# Reading a nanobody interface, swap by swap

The target is a GyrI-like small molecule binding domain-containing protein from Treponema.

Target sequence: MAGYDCTDKQKAETFGLSVMHIPEAEYAVVQLKGPVPDCIHQGWKYVMDTFFPEQGYRHAGTPDFEVYKEGDMYDKNYNMELWVPIIKE

Starting nanobody, numbered sequentially rather than by an antibody scheme: EVQLQASGGGLVQAGGSLRLSCAASGSFLRIIYMAWYRQSPGKERELVAKSDGERITYADSVKGRFTISNDAAKNTVDLQMNSLKPEDTAVYYCNALARIRLAGRPVRASVWGQGTQVTVSS

All structures and binding changes here are computed predictions, not measurements.

## CDR3 against the target's Phe65, Val67 and Trp83

The first swap is L102Q. The binder's Leu102, in the CDR3 loop, rests against the target's Phe65 and Trp83. Predicted binding after L102Q is far weaker, so the starting design remains the baseline. The variant has no reliable bound pose, probably because a polar amide is a poor substitute for leucine against two aromatic rings.

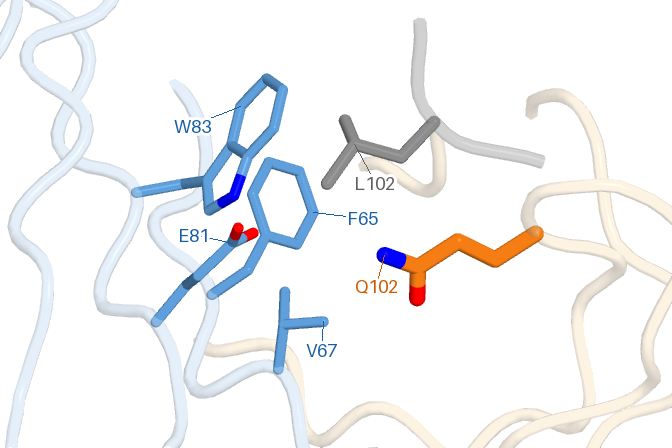
L102Q laid onto the baseline pose, with the old side chain gray, the new one orange, and the target's Phe65, Val67, Glu81 and Trp83 blue. Only one of the repeated predictions is pictured each time, with dashes for its possible hydrogen bonds; the discussion ignores those that don't recur across predictions.

L102K replaces the same leucine with a long, positively charged side chain. With this variant, binding is expected to fall far below the baseline. Again no pose can be trusted. Although the target's Glu81 is nearby, a charge seems to suit this aromatic patch poorly.

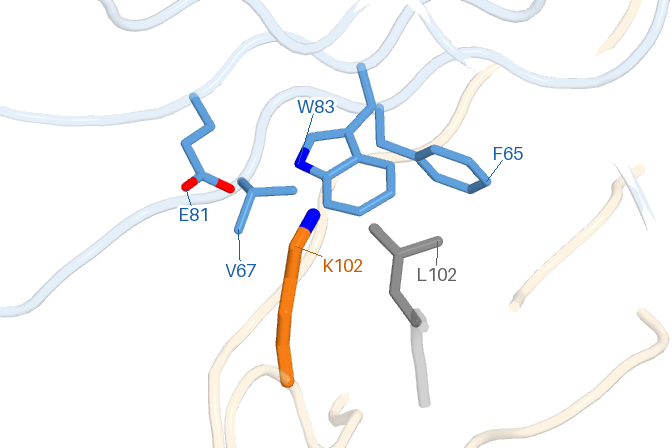
L102K laid onto the baseline pose beside the target's Phe65, Val67, Glu81 and Trp83.

V111G removes another CDR3 side chain that touches the target's Phe65. This variant is dropped, as it is predicted to bind far worse. Its placement is uncertain. Glycine gives up valine's hydrophobic surface and loosens the backbone, and either could matter.

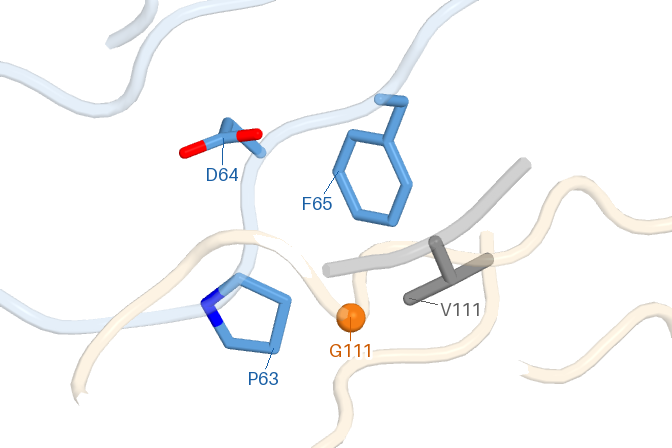
V111G overlaid on the baseline pose near the target's Pro63, Asp64 and Phe65.

L102R/R108H changes Leu102 together with the binder's Arg108, which lies against the target's Tyr68 and shares a backbone hydrogen bond with it. Modelled binding after the pair is far weaker, with no dependable pose. The earlier polar swaps at 102 make the new arginine the likelier cause, though this variant cannot separate the two.

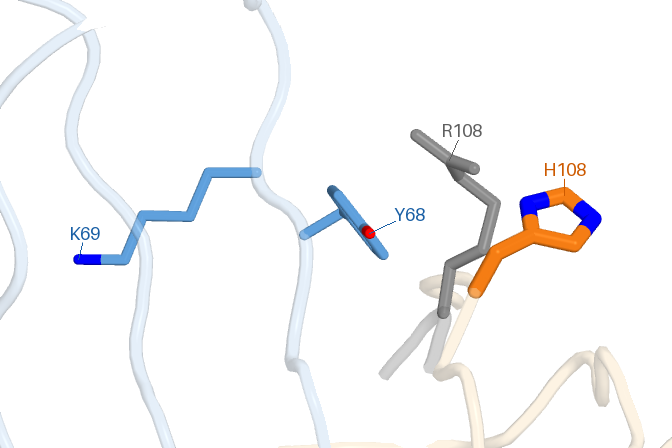
R108H from the paired swap, overlaid on the baseline pose by the target's Tyr68 and Lys69.

A109P alters a CDR3 alanine that contacts the target's Val67. Binding is expected to decrease sharply, and no convincing pose emerges. In the baseline, the flanking binder residues 108 and 110 pair their backbones with a target strand. Proline lacks an amide hydrogen and restricts the backbone, so it plausibly disrupts that pairing.

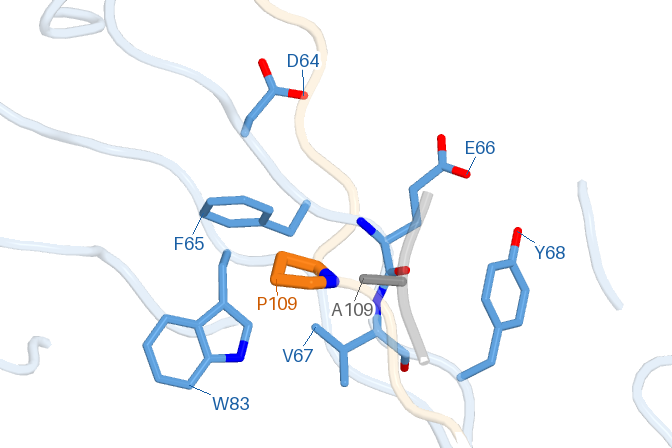
A109P laid onto the baseline pose along the target's Asp64 to Tyr68, with Trp83.

## Around the target's Glu66 and Tyr68

P106D replaces a CDR3 proline that has no lasting contact with the target. The variant is predicted to bind better and is kept as the baseline. Asp106 makes no lasting contact either, so contacts do not explain the gain; a change in loop shape is one possibility.

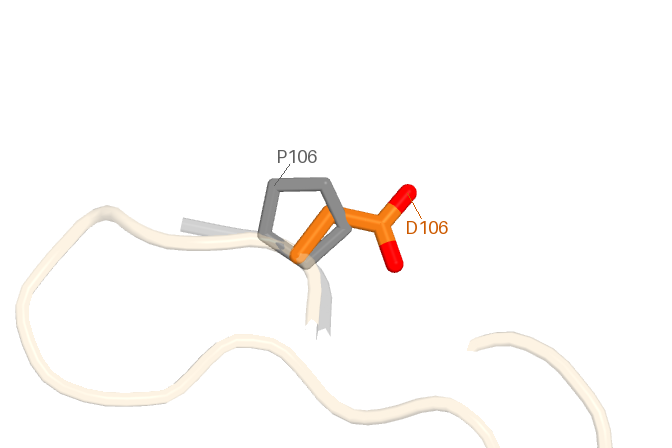
P106D, with no target residue close enough to be drawn.

L102I/S110G changes the leucine on the target's Phe65 and Trp83, along with the binder's Ser110, which touches the target's Glu66 and bonds to its backbone. Computed binding is about the same, and the baseline stays. Ile102 keeps both aromatic partners, suggesting that hydrophobic character is what counts there, and Gly110 keeps only the backbone bond. Elsewhere the binder's Leu97 reaches the target's Tyr68, while its Trp112 and Gln114 lose their contacts with the target's Asp64 and Gly61.

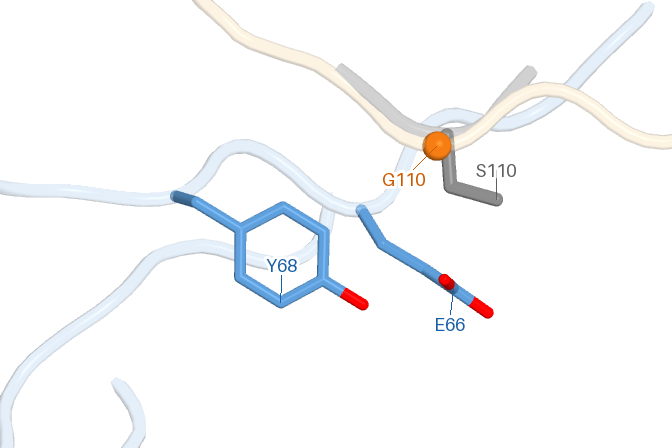
The S110G swap beside the target's Glu66 and Tyr68.

L97F enlarges a CDR3 leucine that makes no consistent target contact in the baseline. Binding is expected to increase, and the swap joins P106D in a new baseline. Phe97 settles against the target's Tyr68, probably because its broad ring covers a surface that leucine reaches only marginally.

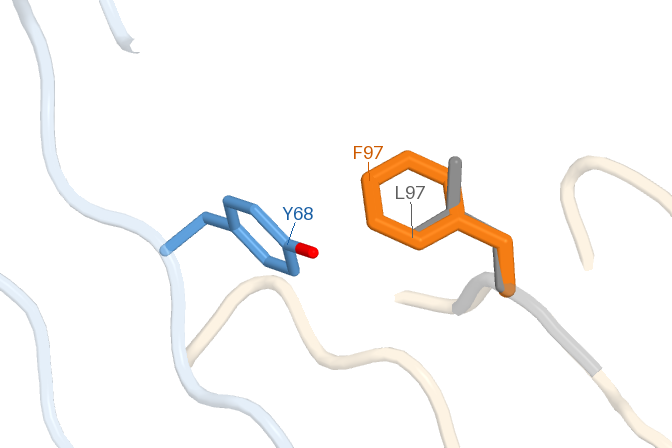
L97F by the target's Tyr68, with the previous binder laid onto the new pose.

R108H now comes alone, at a position whose only contact in this baseline is the backbone bond to the target's Tyr68. The prediction is no real gain or loss, so arginine stays. His108 makes the same bond, which needs no particular side chain. This supports blaming L102R for the earlier pair's result.

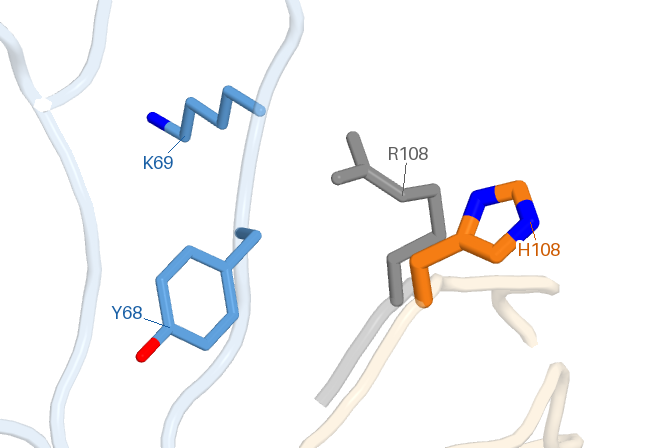
R108H next to the target's Tyr68 and Lys69.

F28I/S110D combines a CDR1 position lacking steady contact with the serine that lies on the target's Glu66. Predicted binding after these swaps is weaker. The pose shifts, and Asp110 keeps the backbone bond while gaining a salt bridge to the target's Lys9 and a hydrogen bond to its Tyr68. It also puts a negative charge beside Glu66, and that repulsion may outweigh the additions.

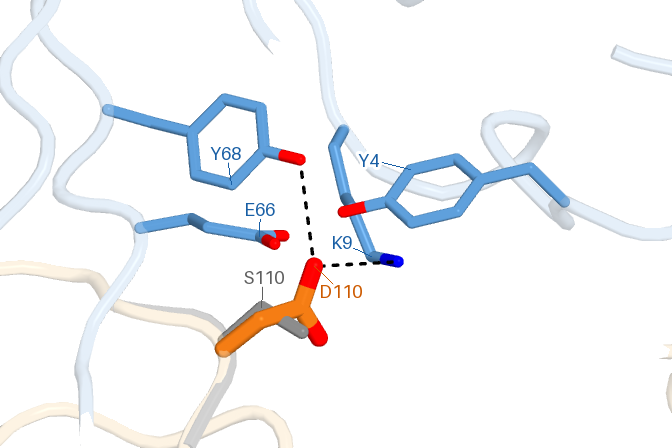
S110D among the target's Tyr4, Lys9, Glu66 and Tyr68, with the previous binder laid onto the new pose.

F28I alone changes just that CDR1 phenylalanine. Binding is expected to stay roughly level, and the baseline holds. Ile28 also makes no stable contact, which points to Asp110 as the source of the preceding loss.

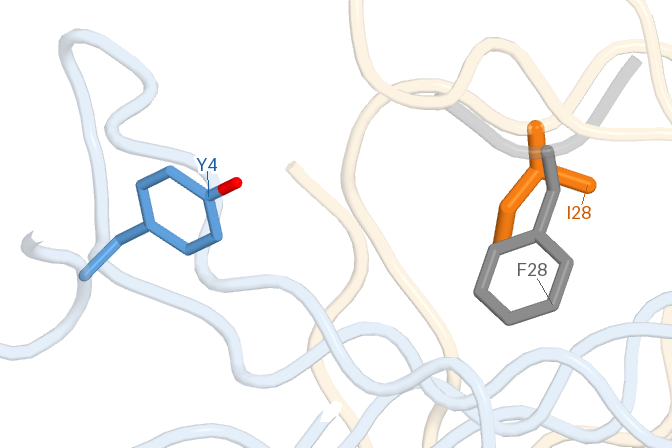
F28I, shown with the target's Tyr4.

E54G/F97Y removes a CDR2 glutamate with no regular target partner and adds a hydroxyl to the ring on the target's Tyr68. The variant shows no clear predicted gain or loss and is not adopted. Tyr97 still meets Tyr68, so either ring seems acceptable in this setting. The binder's Gln114 gains a hydrogen bond to the backbone of the target's Thr62.

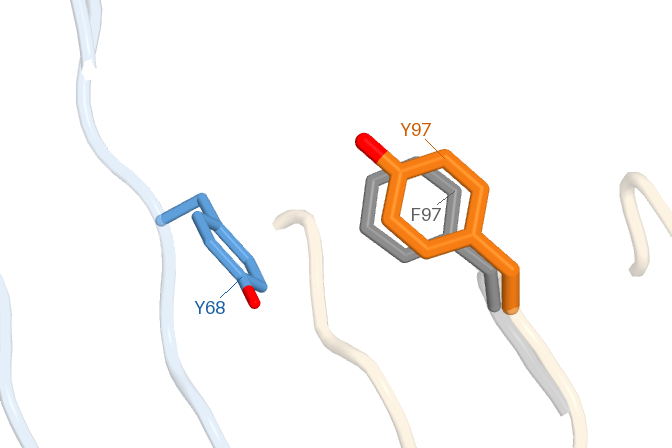
The F97Y swap against the target's Tyr68.

## The target's Trp83 and the neighbouring strands

F97L/A103L returns the binder's ring on Tyr68 to leucine and enlarges the CDR3 alanine touching the target's Trp83. Modelled binding after the pair is far weaker. Leu97 loses hold of Tyr68, while Leu103 keeps Trp83 without adding partners. Undoing L97F probably explains some of the loss, but Leu103 may contribute too.

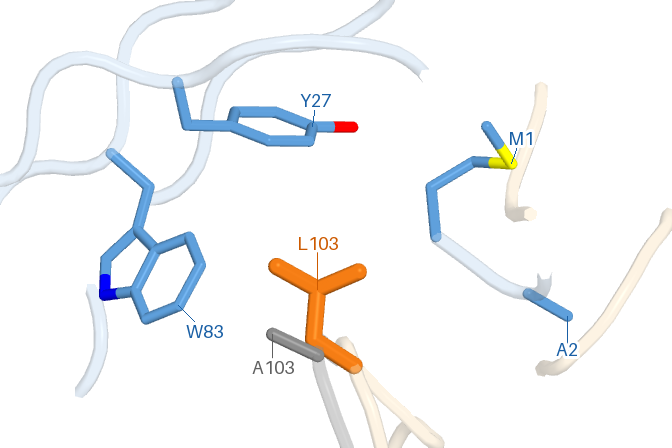
The A103L swap near the target's Met1, Ala2, Tyr27 and Trp83.

V111L lengthens the binder's valine on the target's Phe65. Binding is expected to decrease relative to the baseline. Leu111 still touches Phe65, but the pose moves and the binder's Leu4 meets the target's Pro63. The larger side chain may fit only by displacing the nanobody.

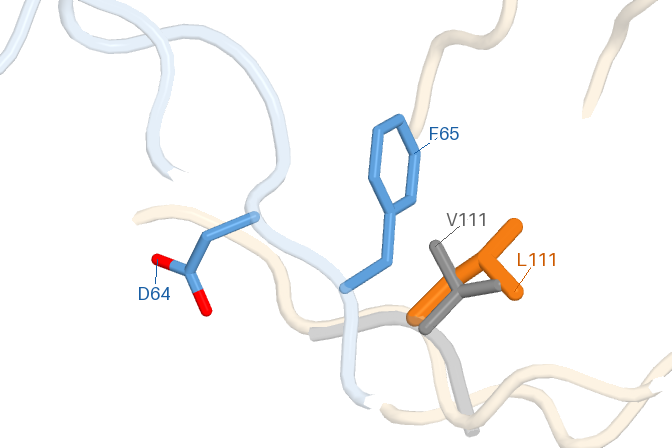
V111L by the target's Asp64 and Phe65, with the previous binder laid onto the new pose.

R105Y/R108L replaces two CDR3 arginines, the first salt-bridged to the target's Glu81 and the second backbone-bonded to its Tyr68. Predicted binding hardly changes, so both arginines stay. Tyr105 has no persistent contact, while Leu108 preserves the backbone bond. The salt bridge appears dispensable, at least in this combination.

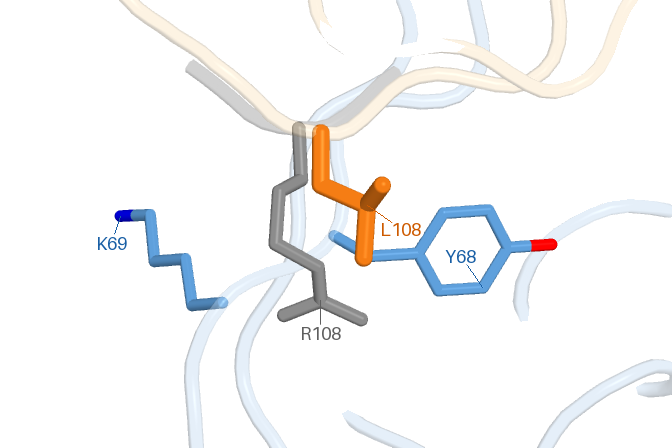
The R108L swap beside the target's Tyr68 and Lys69.

E54G/A103K pairs the CDR2 swap, at a position without steady contact, with lysine in place of the alanine on the target's Trp83. Predicted binding is stronger, and both swaps enter the baseline. Lys103 lies along the target's Tyr27 and Trp83, forms a salt bridge with its Glu24 and hydrogen-bonds to the backbone of its Ala25. The binder's Glu1 and Gln114 also gain hydrogen bonds, to the target's Tyr27 and Thr62 backbone respectively.

Lysine offers a hydrocarbon stem for the rings and a charged tip for the polar groups beyond. Since Gly54 still has no partner, Lys103 is the likelier source of the gain, although neither swap is tested alone.

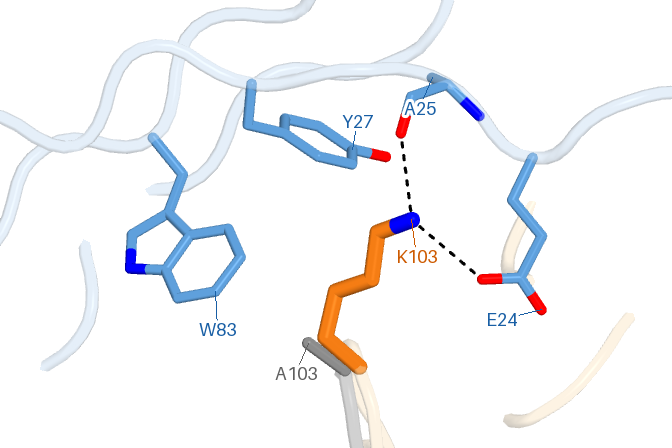
The A103K swap with the target's Glu24, Ala25, Tyr27 and Trp83.

V111M puts a long, flexible side chain in place of the valine on the target's Phe65. Binding is expected to fall below the baseline. Met111 retains that contact, and the binder's Ala109 now touches Phe65 too. Taken with the glycine and leucine variants, this suggests a site suited to valine's size, and perhaps to its preference for strand geometry.

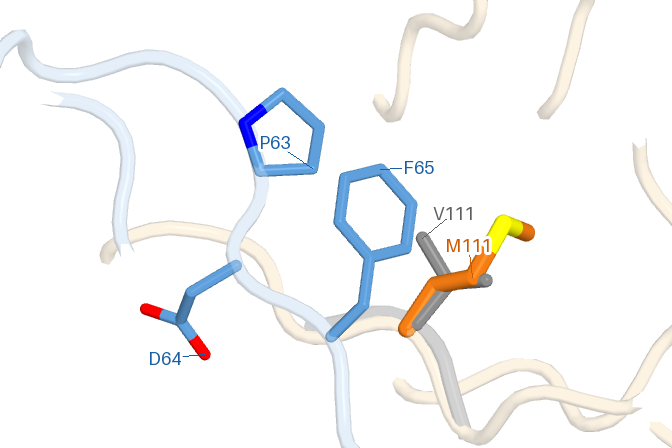
V111M near the target's Pro63, Asp64 and Phe65.

F97Y/V107I modifies the ring on the target's Tyr68 and the CDR3 valine on its Val67. The variant is dropped, with far worse predicted binding. Ile107 still meets Val67, but Tyr97 only grazes Tyr68, and the binder's Gln114 loses its bond to the target's Thr62. Because F97Y is tolerated in an earlier pair, extra bulk at 107 is a reasonable suspect, though the swaps may act together.

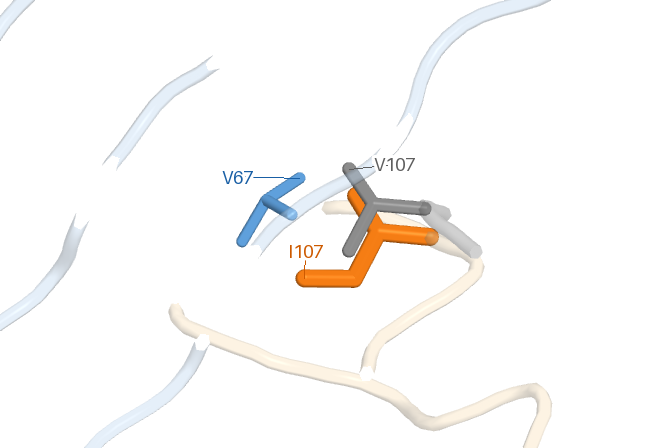
The V107I swap against the target's Val67.

## The whole interface

The best design carries E54G/L97F/A103K/P106D and is predicted to bind far better than the starting nanobody, with a confidently modelled interface.

Its sequence is: EVQLQASGGGLVQAGGSLRLSCAASGSFLRIIYMAWYRQSPGKERELVAKSDGGRITYADSVKGRFTISNDAAKNTVDLQMNSLKPEDTAVYYCNAFARIRLKGRDVRASVWGQGTQVTVSS

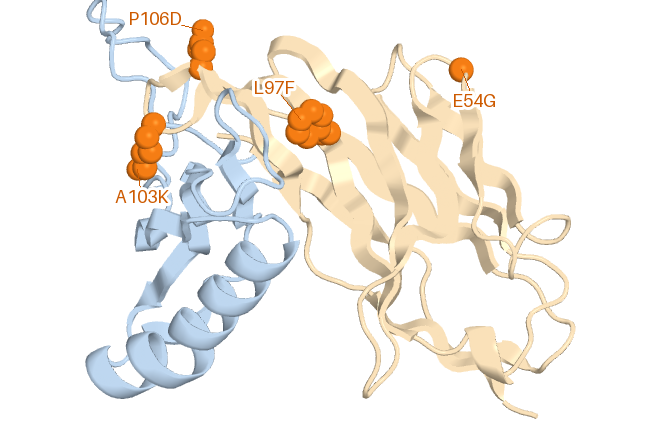
The final complex, with the target pale blue, the binder pale orange and the side chains that differ from the start as orange spheres.

The predictions favor a binder that runs alongside the target's Asp64 to Tyr68 strand, with backbone hydrogen bonds from binder positions 108, 110 and 112. Position 108 tolerates varied side chains. Compact hydrophobic residues support the pairing: the binder's Val107 and Ala109 on the target's Val67, and its Val111 on Phe65, accompanied by Val2 and Ile100.

Around that strand, they favor leucine or a similar hydrophobe at binder position 102 for the target's Phe65 and Trp83, and phenylalanine at 97 for its Tyr68. Lysine at 103 appears well suited to reach past the target's Tyr27 and Trp83 to Glu24. Aspartate is preferred over proline at 106, for reasons the contacts leave open.

They argue against polar or charged residues at 102, proline at 109, an acid at 110 beside the target's Glu66, and either shrinking or enlarging Val111. Added bulk at 107 also deserves caution.